# Side-chain replacements in a nanobody designed against 10634_t:CDS:1

The target is 10634_t:CDS:1 from Paraglomus, possibly a single domain of that protein.

Target sequence: MSVQKTTPLLRSERDLCYNFRDLYFSCLEKAGIEDPTKVEEDKVLRKKAETFGCLKKNDQYKRACPSSWVKYFNKKVILEKQRQAILDQINAEKQAT

Starting nanobody, numbered sequentially along the chain: QVQLVESGGGLVQAGGSLRLSCAASGRTSSIFATAWFRQAPGKEREFVAAVVSGGPTFYADSVKGRFTISRDNAKNTVFLQMNSLKPEDTAVYYCAASETSLGRANPSGYSYWGQGTQVTVSS

The two are predicted to dock like this:
Amino acid sequence: MSVQKTTPLLRSERDLCYNFRDLYFSCLEKAGIEDPTKVEEDKVLRKKAETFGCLKKNDQYKRACPSSWVKYFNKKVILEKQRQAILDQINAEKQAT
Amino acid sequence: QVQLVESGGGLVQAGGSLRLSCAASGRTSSIFATAWFRQAPGKEREFVAAVVSGGPTFYADSVKGRFTISRDNAKNTVFLQMNSLKPEDTAVYYCAASETSLGRANPSGYSYWGQGTQVTVSS
Repeated sequence: MSVQKTTPLLRSERDLCYNFRDLYFSCLEKAGIEDPTKVEEDKVLRKKAETFGCLKKNDQYKRACPSSWVKYFNKKVILEKQRQAILDQINAEKQAT
Repeated sequence: QVQLVESGGGLVQAGGSLRLSCAASGRTSSIFATAWFRQAPGKEREFVAAVVSGGPTFYADSVKGRFTISRDNAKNTVFLQMNSLKPEDTAVYYCAASETSLGRANPSGYSYWGQGTQVTVSS
């Protein structure tokens, strides 16, 4: 079985990627933007992100992380929020009985 | 396009100091990481130091504590201050720039290269 020739990220590269990712996601949360995948598609959300200074943080994040990781992390944010919302609804219904 | 021009190389005695400059021009806003590499005759090009936008710096183990990389944002210039120079530091020093911080220690991670400046450290 052949091993992919690309070099894995060094620990310092991963740490830098994670740091810029977290700064970007924290910025989006302060701006009230729940879904990072929509910032690229929605002009209203993009303008809101710009107003809060999140677009510069997004640029840094995209330049510090592999593009496949950026896609994965952005999607994971909204999937985790949706999963948690479902769990919260289930727990609230159990408590109401 | 980005152009990089190195300067400041020369002949220095062991224990001495030298400061290299890397001036960037063109679409300099595309640069996210700038690095120095060096190549001695008959050897592969090796990583020396890098600086990433926002300020983080990284060094090869062989130069830690002796070399300092820095950036003058106003002039789009990156410097390599080399102290306590040794004959084994003798090489052509190349400035390189990348639009990302990935593959930072690998020459293939850099899209833009200068022509190099010779540093010679005599005993």

Nothing here is measured: all structures and effects on binding are computed predictions.

## The contacts around target Leu16 and Glu13

The first step, P56I, replaces a CDR2 proline that rests against target Leu16. Swap in isoleucine and the nanobody is predicted to bind more weakly than the starting design. The variant cannot be placed reliably on the target. Proline restricts the backbone, so its ring may help shape this loop.

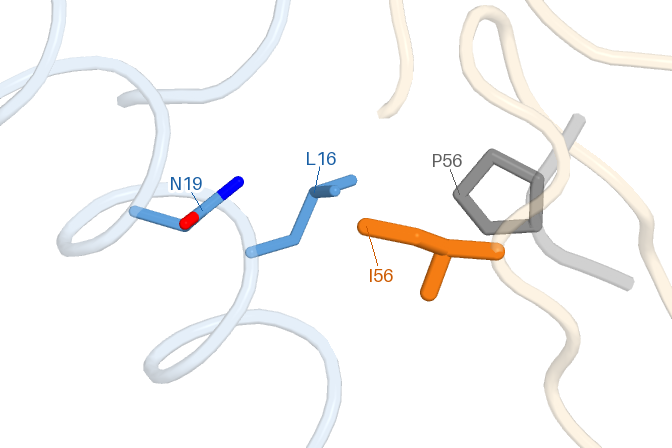
P56I near target Leu16 and Asn19, with the old side chain gray, the new one orange and target residues blue. Here and below, any dashes link polar atoms that lie close in one sampled model; the description keeps to bonds found in a majority of the models.

The next step pairs L102I with R104L in CDR3. Leu102 lies against target Leu9 and Pro66, while Arg104 hydrogen-bonds to target Ser12 and, through its backbone, to Glu13. Together, these replacements strengthen predicted binding, and both are carried forward. Ile102 meets target Cys65 and Pro66. Leu104 gives up the Ser12 bond but keeps the backbone bond and leans on Glu13, and binder Phe58 gains contact with target Leu16. Better nonpolar packing is a plausible cause, though neither replacement can be credited alone.

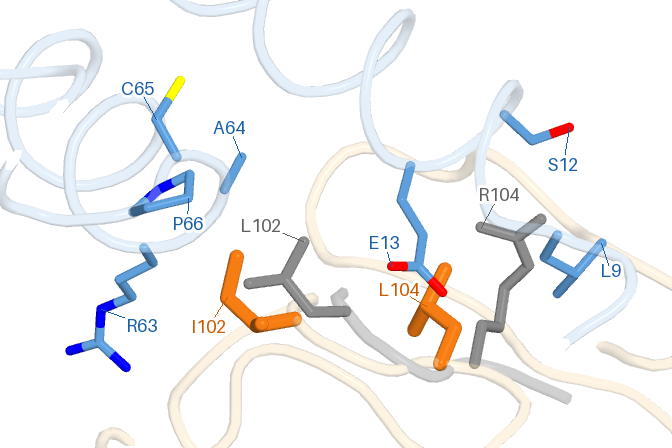
L102I and R104L with target Leu9, Ser12, Glu13, Cys65 and Pro66.

L104D then puts an acid in place of the leucine bonded to target Glu13. With aspartate installed, the binder is expected to be far inferior to the best design so far. No dependable binding arrangement emerges, probably because the new carboxylate and Glu13 repel each other.

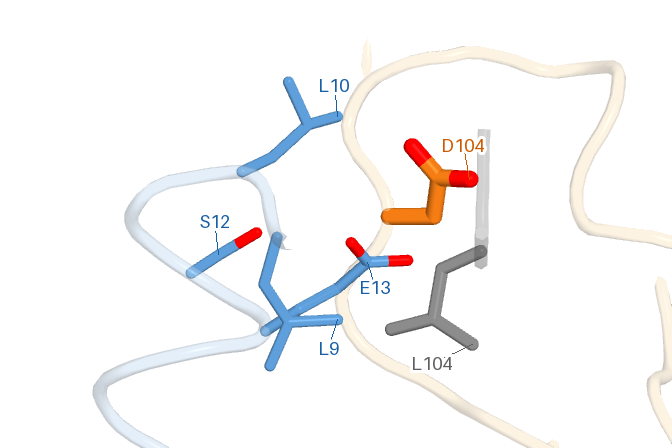
L104D beside target Leu9, Leu10, Ser12 and Glu13.

## CDR1, CDR2 and CDR3 along the target helices

F32Q and S101Y come together. In CDR1, Phe32 sits against target Phe20, Gln60, Arg63 and Ala64; in CDR3, Ser101 shares a backbone-to-backbone hydrogen bond with Arg63. Introducing the pair sharply lowers predicted affinity, and the complex becomes uncertain. Glutamine may be too polar for the ring's site, or tyrosine too bulky for the serine's.

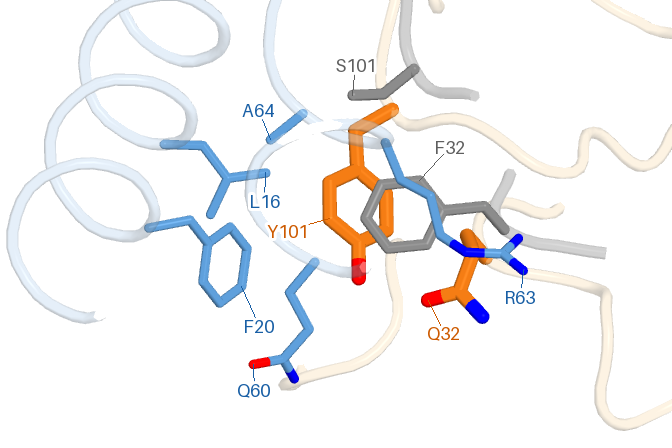
F32Q and S101Y with target Leu16, Phe20, Gln60, Arg63 and Ala64.

F32G removes the same ring, while L104F enlarges the residue against target Glu13. The predicted change in binding is a large decrease, with no trustworthy placement. Glycine would leave a gap beside target Phe20, although Phe104 may also contribute.

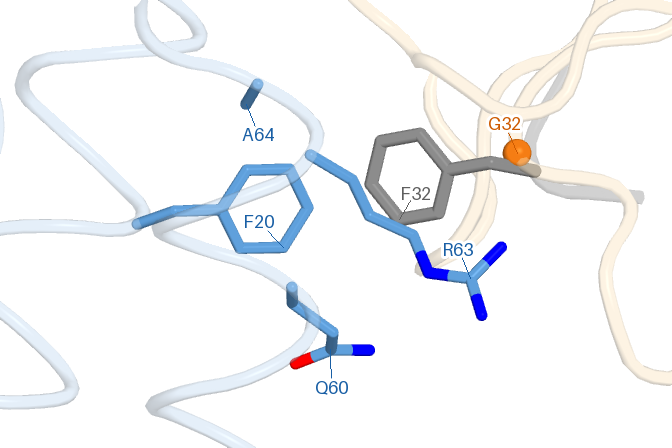
F32G laid onto the earlier design's pose, with target Phe20, Gln60, Arg63 and Ala64.

F58L shrinks a CDR2 ring that covers target Ser12 and Leu16, and S101F replaces the serine bonded to target Arg63. Swap in both and the modelled binder ends up much weaker, its position unresolved. Crowding by a ring at binder position 101 is again a candidate, but lost packing at 58 could matter too.

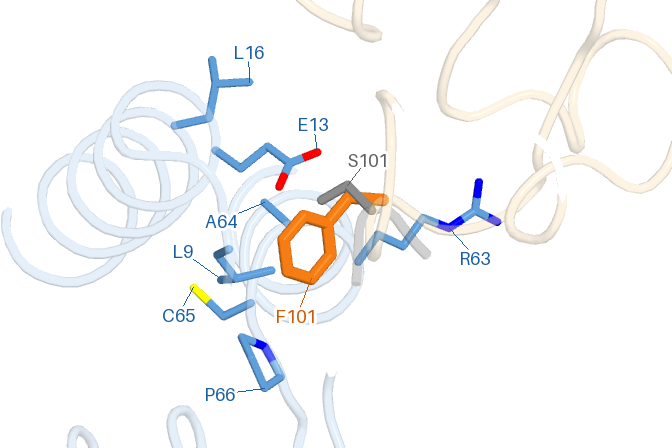
S101F among target Leu9, Glu13, Leu16, Arg63 and Pro66.

F32L alone changes the ring lying against target Phe20, Gln60, Arg63 and Ala64. This replacement greatly weakens predicted binding and yields no reliable complex. Since leucine is also hydrophobic, the site apparently needs the broad, flat shape of phenylalanine. Losing that ring could also account for the Gln32 and Gly32 results.

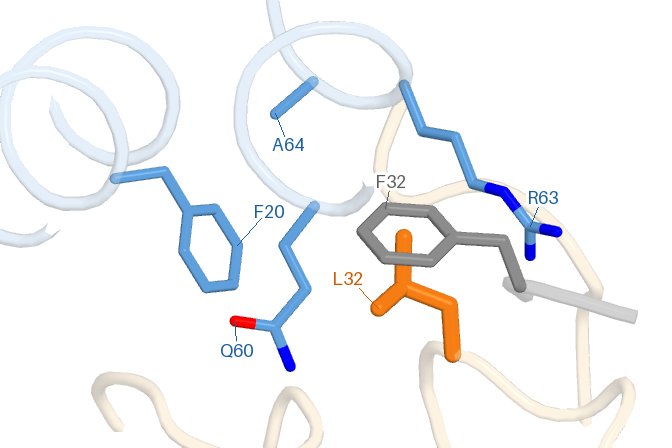
F32L facing target Phe20, Gln60, Arg63 and Ala64.

## The CDR3 loop and target Glu13 and Arg63

L104G removes the side chain resting on target Glu13. With glycine installed, the binder is predicted to be far inferior, and its placement is uncertain. Glycine can still form backbone hydrogen bonds, so lost packing or a more flexible loop is the likelier explanation.

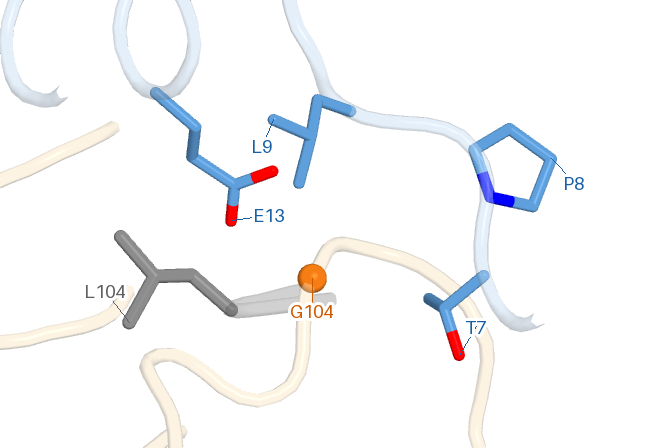
L104G near target Thr7, Pro8, Leu9 and Glu13.

The next step combines I31E, at a CDR1 residue that only grazes target Arg63, with S101A, at the serine bonded to Arg63's backbone. Introducing them leaves predicted affinity about the same, and neither is kept. Glu31 makes no lasting target contact, while Ala101 preserves the backbone bond. The serine hydroxyl therefore seems dispensable.

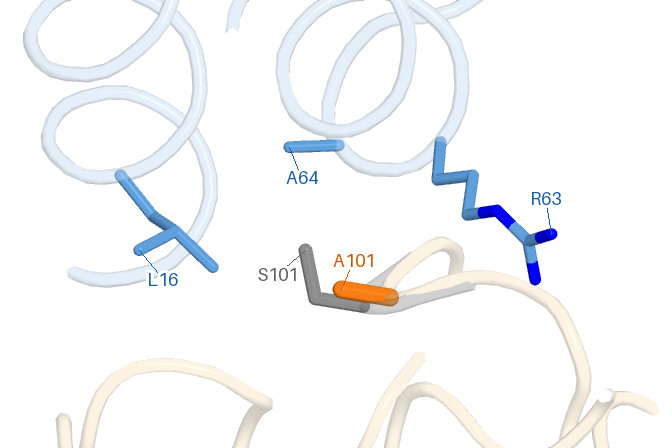
S101A with target Leu16, Arg63 and Ala64.

A105F enlarges a CDR3 alanine that only brushes target Glu13. The predicted change in binding is a large increase, and this variant becomes the best design so far. Phe105 settles against target Leu10 and Ser12, while binder Ile102 loses contact with target Cys65. The ring probably buries nonpolar surface on Leu10 that alanine cannot reach.

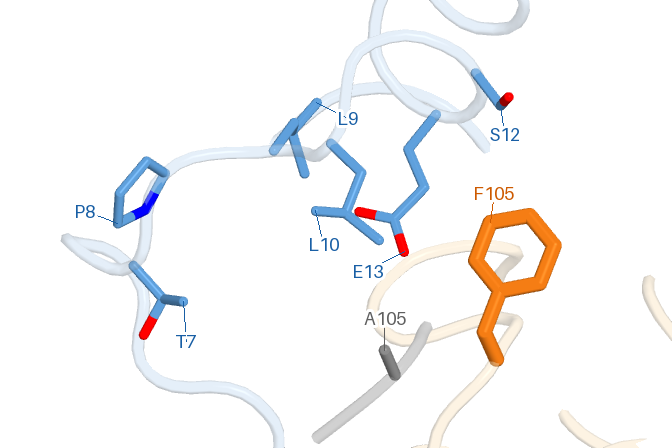
A105F alongside target residues Thr7 to Leu10, Ser12 and Glu13.

S101R changes only the serine bonded to the backbone of target Arg63. Swap in arginine and the nanobody is expected to bind far more weakly, with no credible arrangement on the target. Charge repulsion from Arg63 is possible, but limited space would better explain the tyrosine, phenylalanine and alanine variants as well.

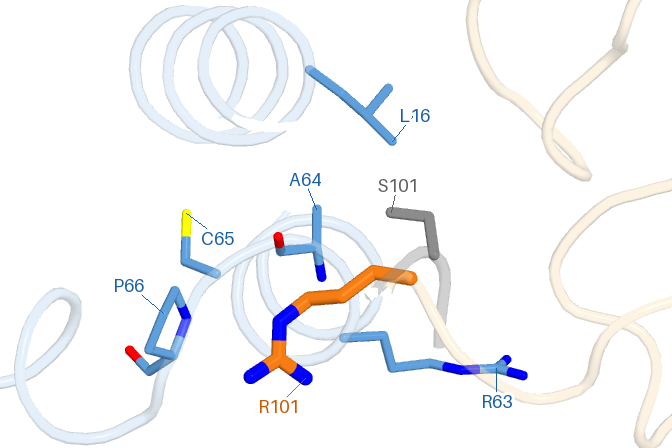
S101R near target Leu16 and Arg63 to Pro66.

## The patch around target Phe20 and Gln60, and the loop margins

S53T and G54N alter adjacent CDR2 residues, both in marginal contact with target Phe20 and Gln60. The pair greatly weakens predicted binding, and the complex is poorly defined. The slight original contacts do not explain this, and the two effects cannot be separated.

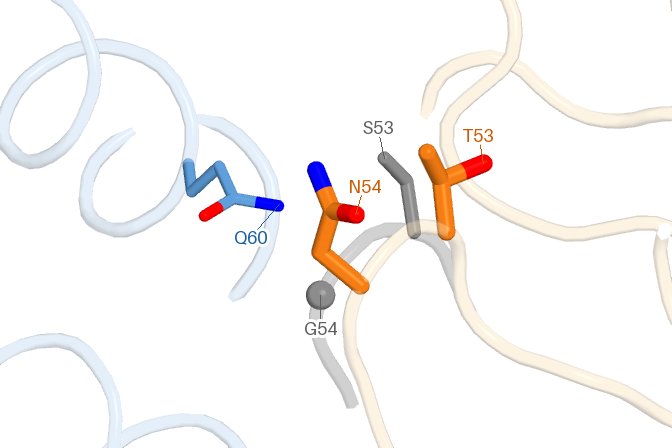
S53T and G54N beside target Gln60.

S29A changes a CDR1 serine at the fringe of target Arg63, and L104A shortens the leucine whose backbone bonds to target Glu13. With both installed, the binder is predicted to be inferior to the best design so far. The alanines retain both contacts, so these offer no explanation. Given the glycine result, a longer side chain at 104 may support the loop, though S29A is not ruled out.

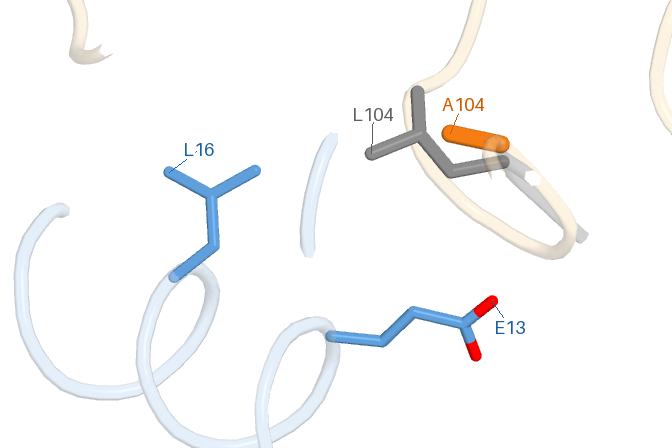
L104A with target Glu13 and Leu16.

F32W enlarges the ring against target Phe20, Gln60, Arg63 and Ala64, while S53H enlarges the serine skimming Phe20 and Gln60. Introducing both markedly lowers predicted affinity. Trp32 keeps its other partners but loses Ala64, and His53 has no persistent contact. Binder Val52 also parts from target Phe20, and binder Phe105 from target Ser12. Added bulk at either position may shift the whole nanobody.

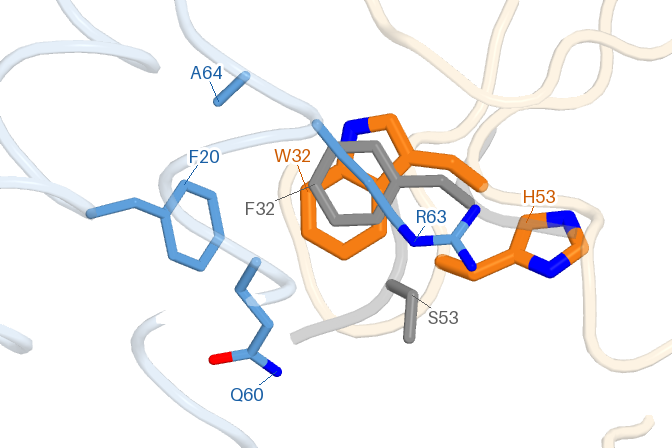
F32W and S53H with target Phe20, Gln60, Arg63 and Ala64.

G54E replaces the glycine lightly touching target Phe20 and Gln60, and E99G replaces a CDR3 glutamate whose backbone bonds to target Arg63. The predicted change in binding is an increase, and both are carried forward. Glu54 forms a salt bridge with target Lys56, and Gly99 keeps the backbone bond. Binder Ser53 now rests on Phe20 and hydrogen-bonds to Gln60, while binder Thr100 bonds to the Arg63 backbone. The charge pair is an appealing explanation, but E99G may also let CDR3 sit closer.

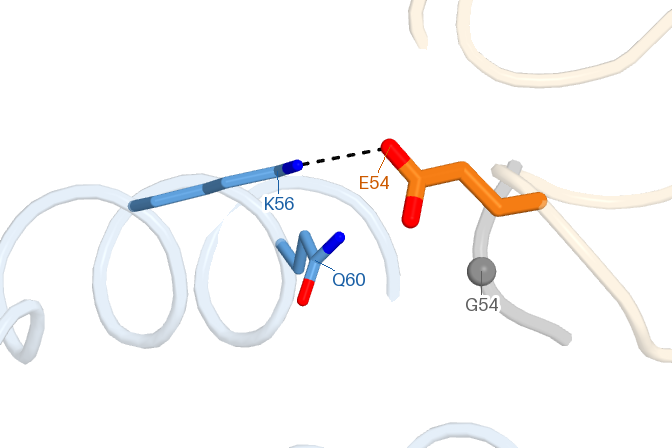
G54E with target Lys56 and Gln60.

P56I and F58L are now combined, at a proline touching target Leu16 and a ring covering target Ser12 and Leu16. Swap in the pair and the modelled binder ends up weaker. Ile56 reaches both Leu16 and Phe20 of the target, but Leu58 keeps only faint contact with Ser12 and Leu16. The extra reach apparently does not offset losing the proline's rigidity, the aromatic surface or both.

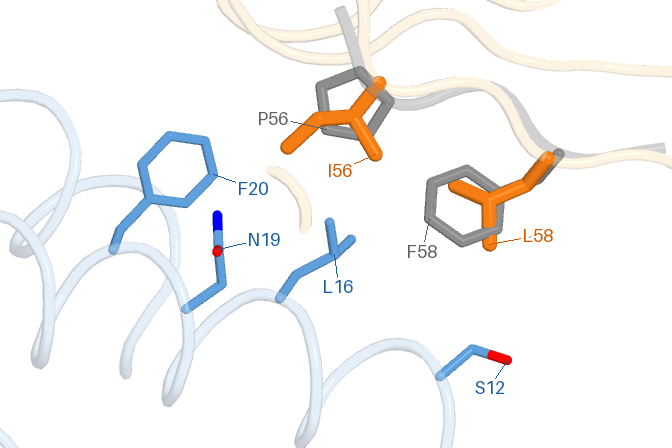
P56I and F58L with target Ser12, Leu16, Asn19 and Phe20.

S53V replaces the serine that lies on target Phe20 and hydrogen-bonds to Gln60. This leaves predicted binding roughly as it is, and it is not kept. Val53 only skims those residues, and binder Val52 loses contact with target Leu16. The hydrogen bond seems to contribute little overall.

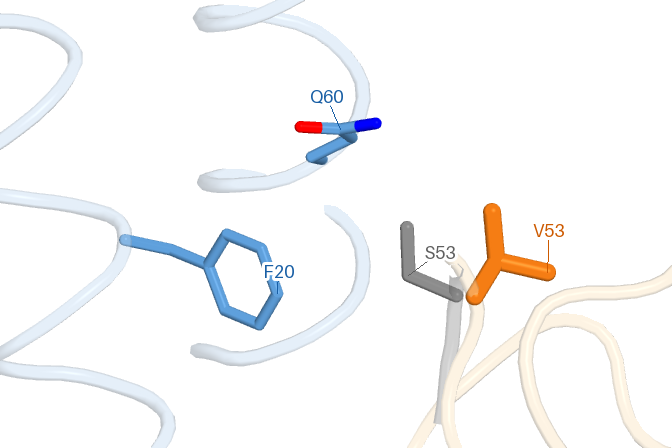
S53V beside target Phe20 and Gln60.

G109A changes a CDR3 glycine with no sustained target contact. With alanine installed, the binder is expected to be about equivalent, so glycine stays. Ala109 also remains clear of the target, which probably explains the tolerance.

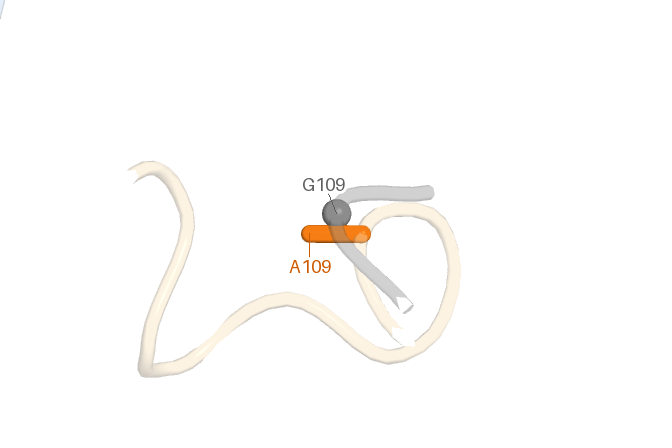
G109A, with no target residue close enough to be drawn.

## The assembled interface

The best design overall carries G54E, E99G, L102I, R104L and A105F. It is predicted to bind far better than the starting nanobody, with a confidently modelled interface.

Final sequence: QVQLVESGGGLVQAGGSLRLSCAASGRTSSIFATAWFRQAPGKEREFVAAVVSEGPTFYADSVKGRFTISRDNAKNTVFLQMNSLKPEDTAVYYCAASGTSIGLFNPSGYSYWGQGTQVTVSS

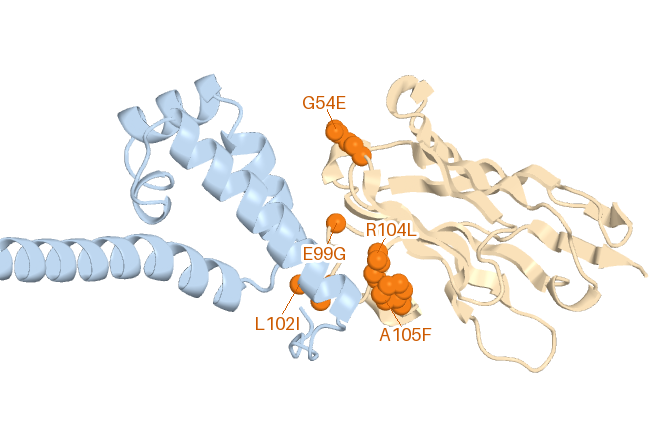
The final complex, with the target pale blue, the binder pale orange and side chains that differ from the start shown as orange spheres.

The predictions favor nonpolar side chains of the right shape. Binder Phe32 fits against target Phe20, Gln60, Arg63 and Ala64, and every variant lacking it fares much worse. Binder Val52, Pro56 and Phe58 cover target Leu16. In CDR3, Ile102 meets target Leu9 and Pro66, and an aromatic ring at 105, against target Leu10 and Ser12, gives the clearest predicted gain from a single replacement.

Polar contacts run largely through the backbone. Binder Ser30 and residues 99 to 101 bond to target Arg63, and binder Gly103 and Leu104 to target Glu13. Here the predictions favor a small residue at 101 and a sizeable aliphatic one at 104. An acid at binder position 54 complements target Lys56, although its benefit is seen only together with Gly99. Binder positions 31 and 109 tolerate the replacements tried, and 53 accepts serine or valine.

The predictions argue against bulk at binder position 101, aspartate or very small residues at 104, and giving up Phe32 or Pro56.